# A minibinder against Cellvibrionales dihydrofolate reductase

The target is dihydrofolate reductase from Cellvibrionales: MSALVYYVAASLDGFIAHEDGSFDGFQWDDEVVSDFLADVENFGTVLMGRKTYEVGLKEGKTSPYPTMRQILFSRTMESSPDEAVELVQGDIAHFVRELKAEASHPIWLCGGADIATTLLQAGLIDSVVVKLNPVLFGSGVPLVSVISEQVGLNLKKAKQYKCGIVFLTYSTNTENEA

The starting design is a 71-residue minibinder: GSENEELIAEAERLFRRLIGVRDPEEHLRILREIVEAFSRASESAAARGDSDAERIVSRLKSRFMGVNLRV

Predicted starting complex, target first:
């Protein structure tokens, strides 16, 4: 089965965006961006919630990751804004289980918090990768929404960048439950 | 100064162009060009201590990251 990776930037206090959806305060570092672009080349599919997708849409970008199969989850949208973007309105966990069985490459969960929480609680996320930024937001969109039980993580990699970002790779404990 | 403004303007033009590009190879090529342009603009602003330019570049990078990189 292909790996599902929740891969995002976050503030030190656990927010992936400000309340208005903006990212002010997240660091740009040439090495961080270079490493990210190399990582993105290994993904075959990207999963986006509606709010995550709308960031690009506000700038007029309807197909943000054309190198990948692009999947947009929304219960309320009637149709996809772009033929290259597959709209999924149904049971997210069911769809992702089938996707993981069929996909030949890792799957990138781009965001947001509600989708990530649903998939994490379903035991479908294999890895959590955080570019931890040296900033406190104080409020915003959390890394995960409210969860009913804690989820244990195992540290696999930590890399410090000059800008103060720490790249953290965790595996989930869901493998131990299977 | 005007050299920093030219670097910022170039990055903005490439960013706007990228929005409409659907070909994967062309998208990747332009994406890398934008990353390089932002790097040059940031270095120029920092080297000159131009805090206004630094703020402009920072906000453009934030918009670009949100749309394209999710860094």
């Amino acid at each position: 089965m292909s790996a599902l990776v929740y891969y995002v930037a976050a503030s030190l206090d656990g927010f992936i965006a400000h309340e208005d959806g903006s990212f002010d305060g997240f660091q740009w570092d040439d090495e961080v961006v270079s490493d990210f672009l190399a990582d993105v080349e290994n993904f075959g599919t990207v999963l986006m919630g509606r709010k995550t997708y709308e960031v690009g849409l506000k700038e007029g970008k309807t197909s943000p990751y054309p190198t990948m199969r692009q999947i947009l989850f929304s219960r309320t949208m009637e149709s996809s804004p772009d033929e290259a973007v597959e709209l999924v309105q149904g049971d997210i966990a069911h769809f992702v289980r089938e996707l993981k069985a069929e996909a030949s490459h890792p799957i990138w969960l781009c965001g947001g918090a509600d989708i990530a929480t649903t998939l994490l609680q379903a035991g479908l996320i294999d890895s959590v990768v955080v570019k931890l930024n040296p900033v406190l937001f104080g409020s915003g969109v959390p890394l995960v929404s409210v969860i009913s039980e804690q989820v244990g993580l195992n540290l696999k990699k930590a890399k410090q960048y000059k800008c103060g970002i720490v790249f953290l790779t965790y595996s989930t404990n869901t493998e131990n439950e299977a | 100064g005007s050299e920093n403004e030219e670097l910022i303007a170039e990055a903005e033009r490439l960013f706007r162009r990228l929005i409409g590009v659907r070909d994967p190879e062309e998208h990747l090529r332009i994406l890398r060009e934008i990353v390089e342009a932002f790097s040059r603009a940031s270095e120029s602003a920092a080297a000159r201590g131009d805090s206004d330019a630094e703020r402009i570049v920072s906000r453009l990078k934030s918009r670009f990251m949100g749309v394209n990189l999710r860094v």

The structures and outcomes here are computed predictions, with no affinity measurements behind them.

## The binder's tail

The first mutant is R70G, near the binder's C-terminus, where the arginine lies against the target's F23, W108 and C110. Predicted affinity is higher, and this becomes the running best. The backbone of G70 hydrogen-bonds to target Y65, while binder V71 trades the target's F36 and K131 for F23 and F26. A long, charged side chain is probably a poor match for this nonpolar site, and glycine may let the tail settle differently.

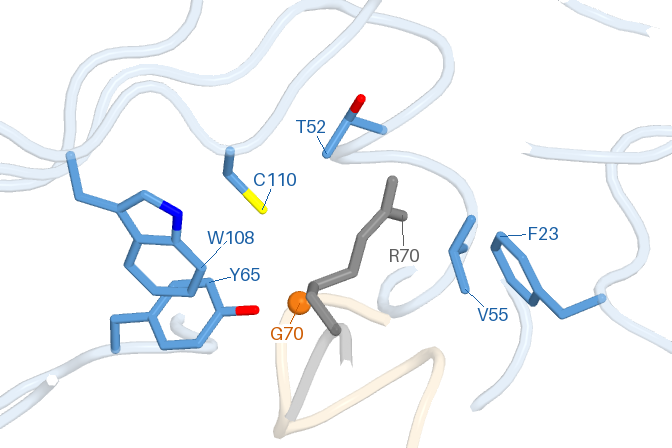
R70G near target F23, Y65, W108 and C110, with the old side chain in gray, the new one in orange and target residues in blue. Dashes in these pictures mark polar contacts in a single prediction; the description keeps to bonds found in a majority of the models.

## Contacts with target W28 and the E59 to T67 stretch

Binder P24, early in helix 2, rests on the target's P66 and T67. The replacement P24G is predicted to be harmless, but offers no gain and is not kept. Glycine only grazes those residues, while binder L28 and R32 pick up target E41 and L37, respectively. The proline's contacts seem dispensable, or else the new ones compensate.

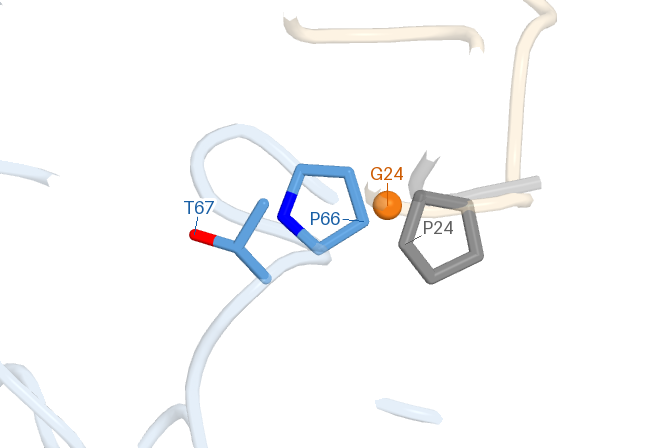
P24G beside target P66 and T67.

In helix 3, K61F replaces a binder lysine that lies along the target's W28. This mutant underperforms badly in silico. Phenylalanine still meets W28, but binder I19 and H27 both lose the target's own K61, and I19 also loses target E59. A rigid ring may fit poorly where a flexible chain lay, disturbing contacts elsewhere.

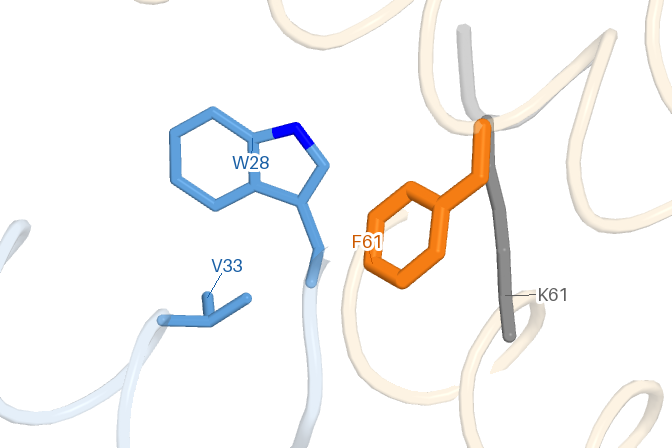
K61F with target W28 and V33.

Binder I19, in helix 1, covers the target's E59, G60 and K61. Changing it to serine, I19S, is expected to reduce affinity. Of those residues, serine reaches only K61. The likely cost is the nonpolar surface that isoleucine lays over this stretch.

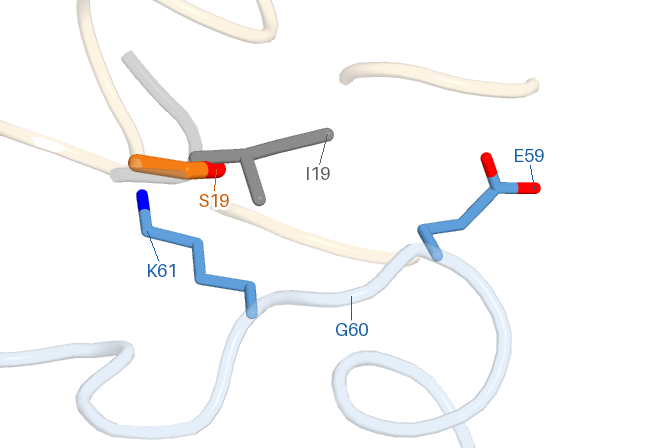
I19S against target E59, G60 and K61.

The loop between the binder's first two helices carries R22, which forms a salt bridge with target D82. With R22M, predicted affinity is lower. Methionine touches target S63 instead, a contact that apparently cannot make up for the lost charge pair.

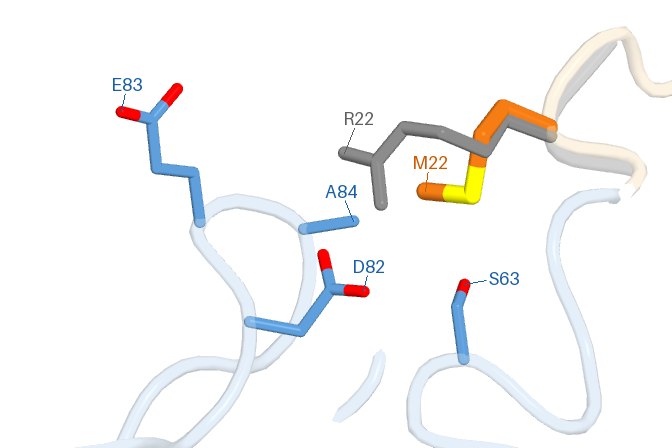
R22M near target S63, D82, E83 and A84.

P24F puts an aromatic ring in place of the binder proline that sits on target P66 and T67. It is predicted to be very harmful. The ring keeps T67 and reaches target E41 but leaves P66. Binder H27 loses its hydrogen bond to target K61, and I19 comes away from target E59 and G60. Since glycine is tolerated here, the trouble is probably excess bulk shifting the binder.

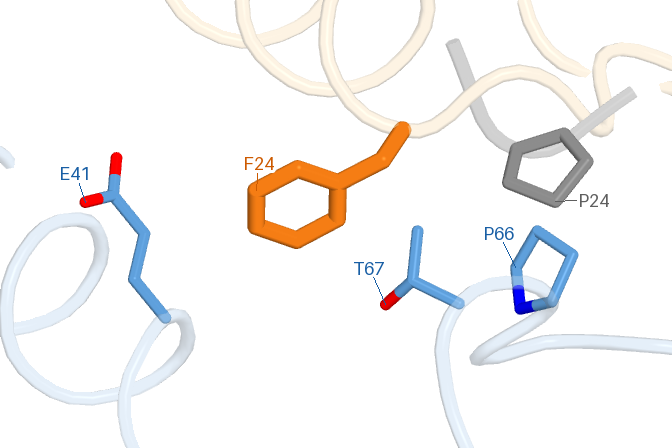
P24F among target E41, P66 and T67.

Back in helix 1, R16L replaces a binder arginine paired with target E59. Predicted affinity hardly moves, and the running best stands. Leucine makes no lasting contact with the target, so this salt bridge seems to add little, perhaps because binder R63 also pairs with E59.

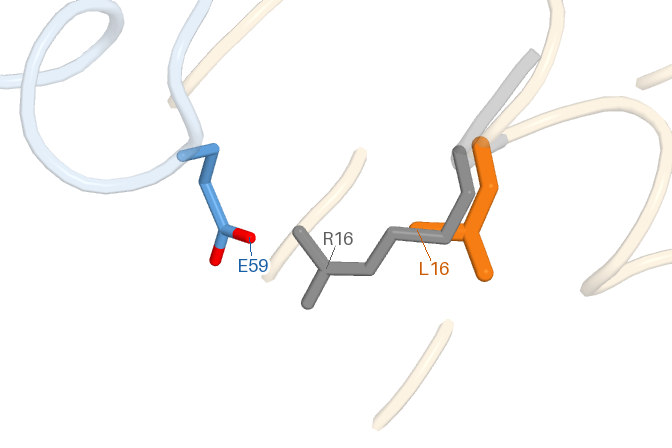
R16L and target E59.

## The target surface from W28 to E41

L69 in the binder's tail nestles among the target's W28, V33 and F36. The mutant L69F is expected to hurt considerably. Phenylalanine keeps F36 and gains target L37 and a backbone hydrogen bond to target Y65, but gives up W28 and V33. Binder V35 also loses W28. Both side chains are hydrophobic, so shape is the likely issue: the ring appears too large to sit where leucine does.

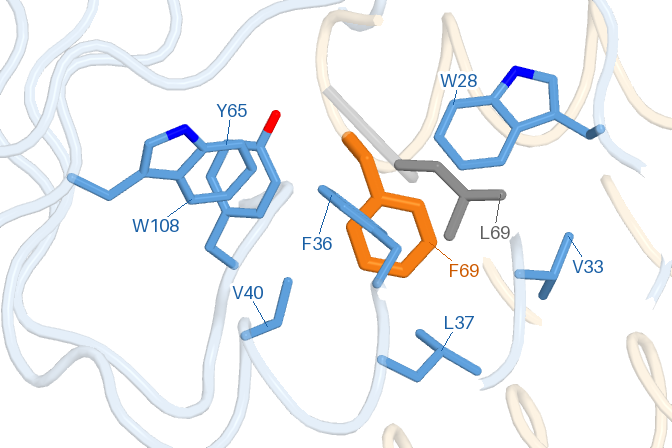
L69F with target W28, V33, F36, L37 and Y65.

On helix 2, R32S shortens a binder side chain that forms a salt bridge with target E41. The replacement is predicted to be harmless and is not carried forward. Serine has no persistent partner on the target, which suggests that this charge pair also contributes little.

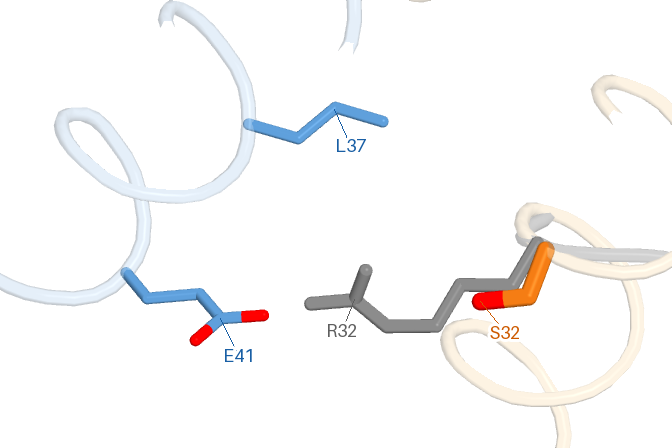
R32S near target L37 and E41.

K61N swaps the binder lysine lying along target W28 for a short amide. Predicted affinity is much lower. Asparagine still touches W28, but binder F64 no longer does, and new contacts elsewhere, including binder F15 with target E59, do not compensate. Taken with K61F, this suggests that touching the tryptophan is not enough, and that a long, flexible chain suits the position.

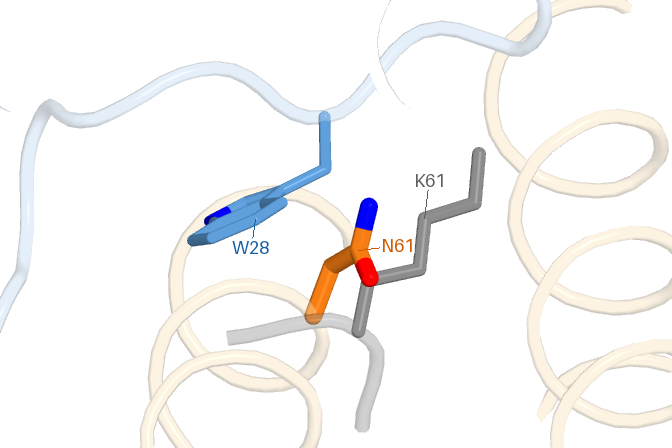
K61N beside target W28.

## The binder's first two helices and their connecting loop

The next mutant, R22W, exchanges the binder arginine paired with target D82 for tryptophan. It is expected to reduce affinity sharply. The indole only brushes target P66, and binder I19 loses target E59. Like methionine, tryptophan forfeits the salt bridge, and its bulk may account for the larger penalty.

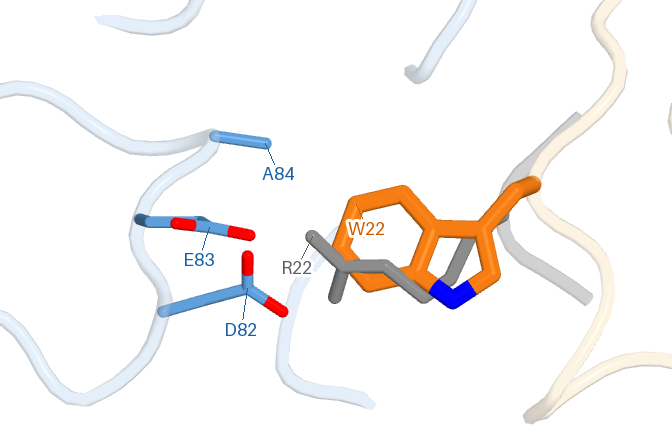
R22W near target D82, E83 and A84.

Binder L18, in helix 1, makes only glancing contact with target K61. Its replacement L18A outperforms the running best in silico and takes its place, so the design now carries both R70G and L18A. Alanine is just as distant a partner for K61, and the differences lie elsewhere. Binder L28 gains target E41 and binder M65 gains target F23, while I19 loses target E59 and L69 loses target W28. A smaller side chain may let the binder reseat, though the contacts do not clearly explain the gain.

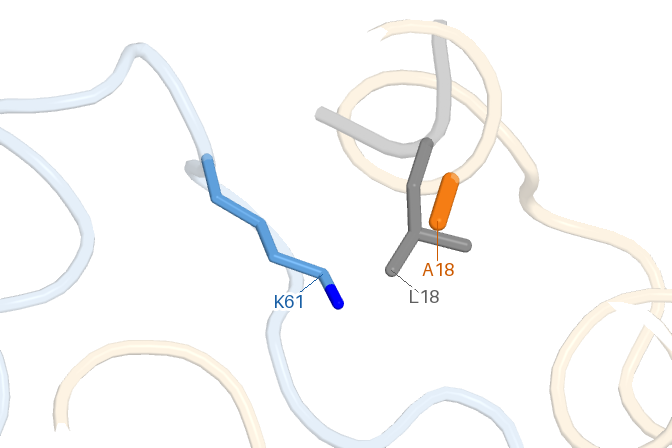
L18A next to target K61.

H27, on the binder's helix 2, hydrogen-bonds to target K61 and lies against both it and target P66. H27Q is predicted to be harmful. Glutamine keeps only P66. Although its amide can form hydrogen bonds, it apparently cannot reproduce the way the imidazole ring meets K61.

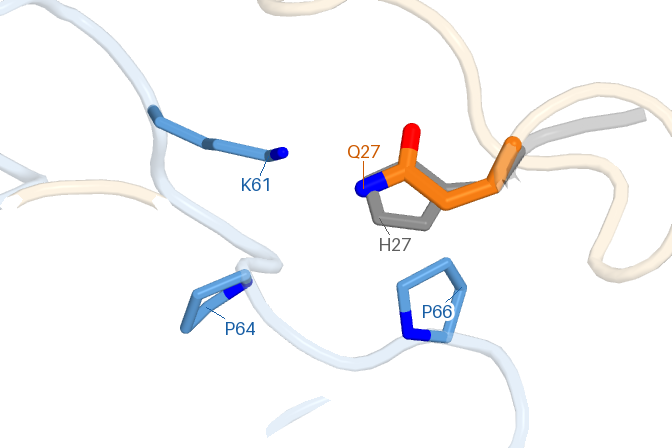
H27Q with target K61, P64 and P66.

## Around target W28, K61 and E59

With K61Q, the binder lysine against target W28 becomes glutamine. The mutant performs about as well as the running best in silico and is not adopted. Glutamine maintains the W28 contact, although binder M65 loses target F23. Positive charge therefore seems unnecessary. Glutamine's extra methylene may give it the reach that asparagine lacks, with the caveat that asparagine and phenylalanine were tried before L18A was in place.

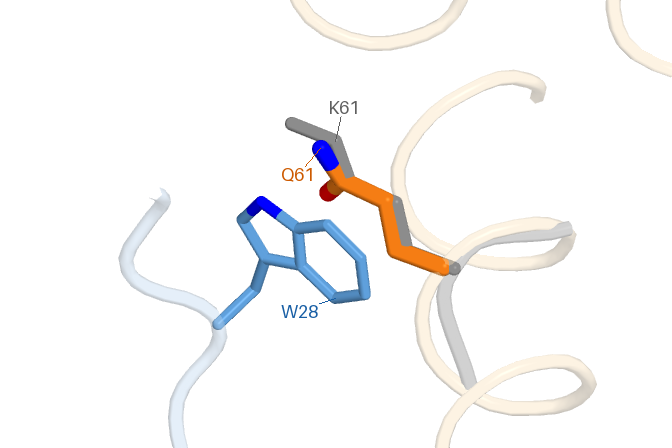
K61Q against target W28.

A18Y places a tyrosine where the binder's alanine just skims target K61. Predicted affinity is lower. The new residue lies against K61 and forms a hydrogen bond with it involving the backbone, but binder H27 loses its hold on that lysine entirely, and binder L28 loses target E41. Tyrosine seems to compete with H27 for the same partner. Alanine beats both larger residues here, which points to a preference for a small side chain.

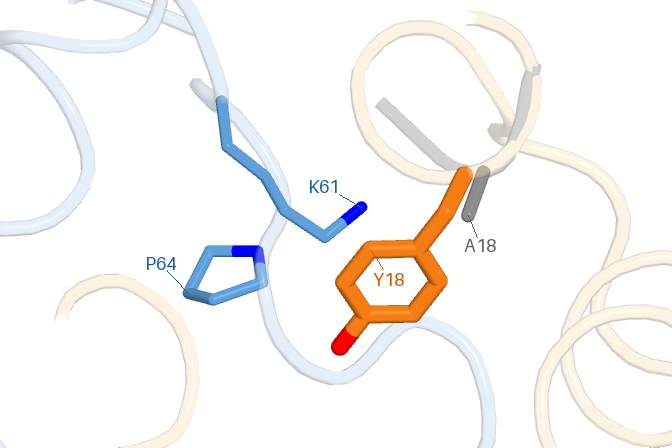
A18Y near target K61 and P64.

In helix 3, R63K alters the binder arginine that forms a salt bridge with target E59. Affinity is expected to stay about the same, and the arginine is retained. Lysine still touches E59 without forming the bridge, again suggesting that an individual charge pair with this glutamate matters little.

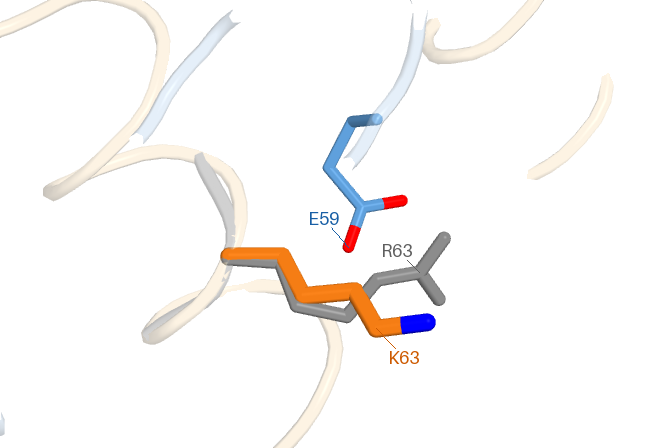
R63K and target E59.

## What the target wants from a binder

The best design overall carries L18A and R70G, and its predicted affinity is much higher than that of the starting design.

Its sequence is: GSENEELIAEAERLFRRAIGVRDPEEHLRILREIVEAFSRASESAAARGDSDAERIVSRLKSRFMGVNLGV

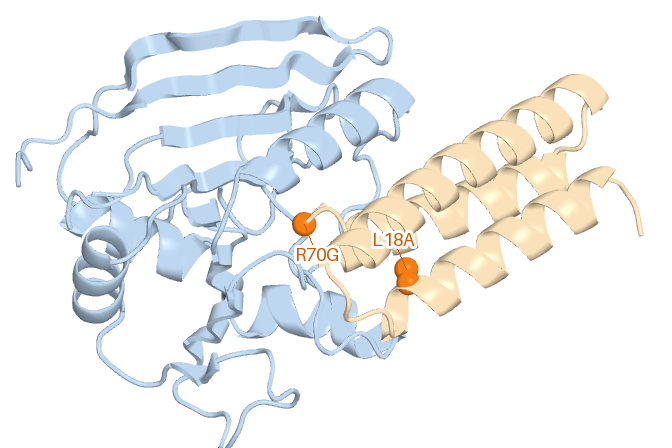
The final complex, with the target in pale blue, the binder in pale orange and the side chains that differ from the start as orange spheres.

The predictions favor a binder that surrounds target W28, here with V35, F38, K61, F64 and M65. Of these, only position 61 was varied, and it prefers a long, flexible side chain, lysine or glutamine, to asparagine or phenylalanine. Nearby, leucine suits binder position 69, against target V33 and F36, far better than phenylalanine does. Glycine is favored over arginine at position 70, where the backbone meets target Y65 and the adjoining V71 reaches target F23 and F26.

Around target K61, the predictions favor histidine at binder position 27, a hydrophobic isoleucine at 19 and a small residue at 18. Arginine is preferred at position 22, opposite target D82, whereas the salt bridges from binder R16, R32 and R63 each appear individually expendable. Position 24 accepts proline or glycine.

The main thing to avoid is added aromatic bulk. At binder positions 18, 22, 24, 61 and 69, a large ring lowers predicted affinity, even where it makes new contacts of its own.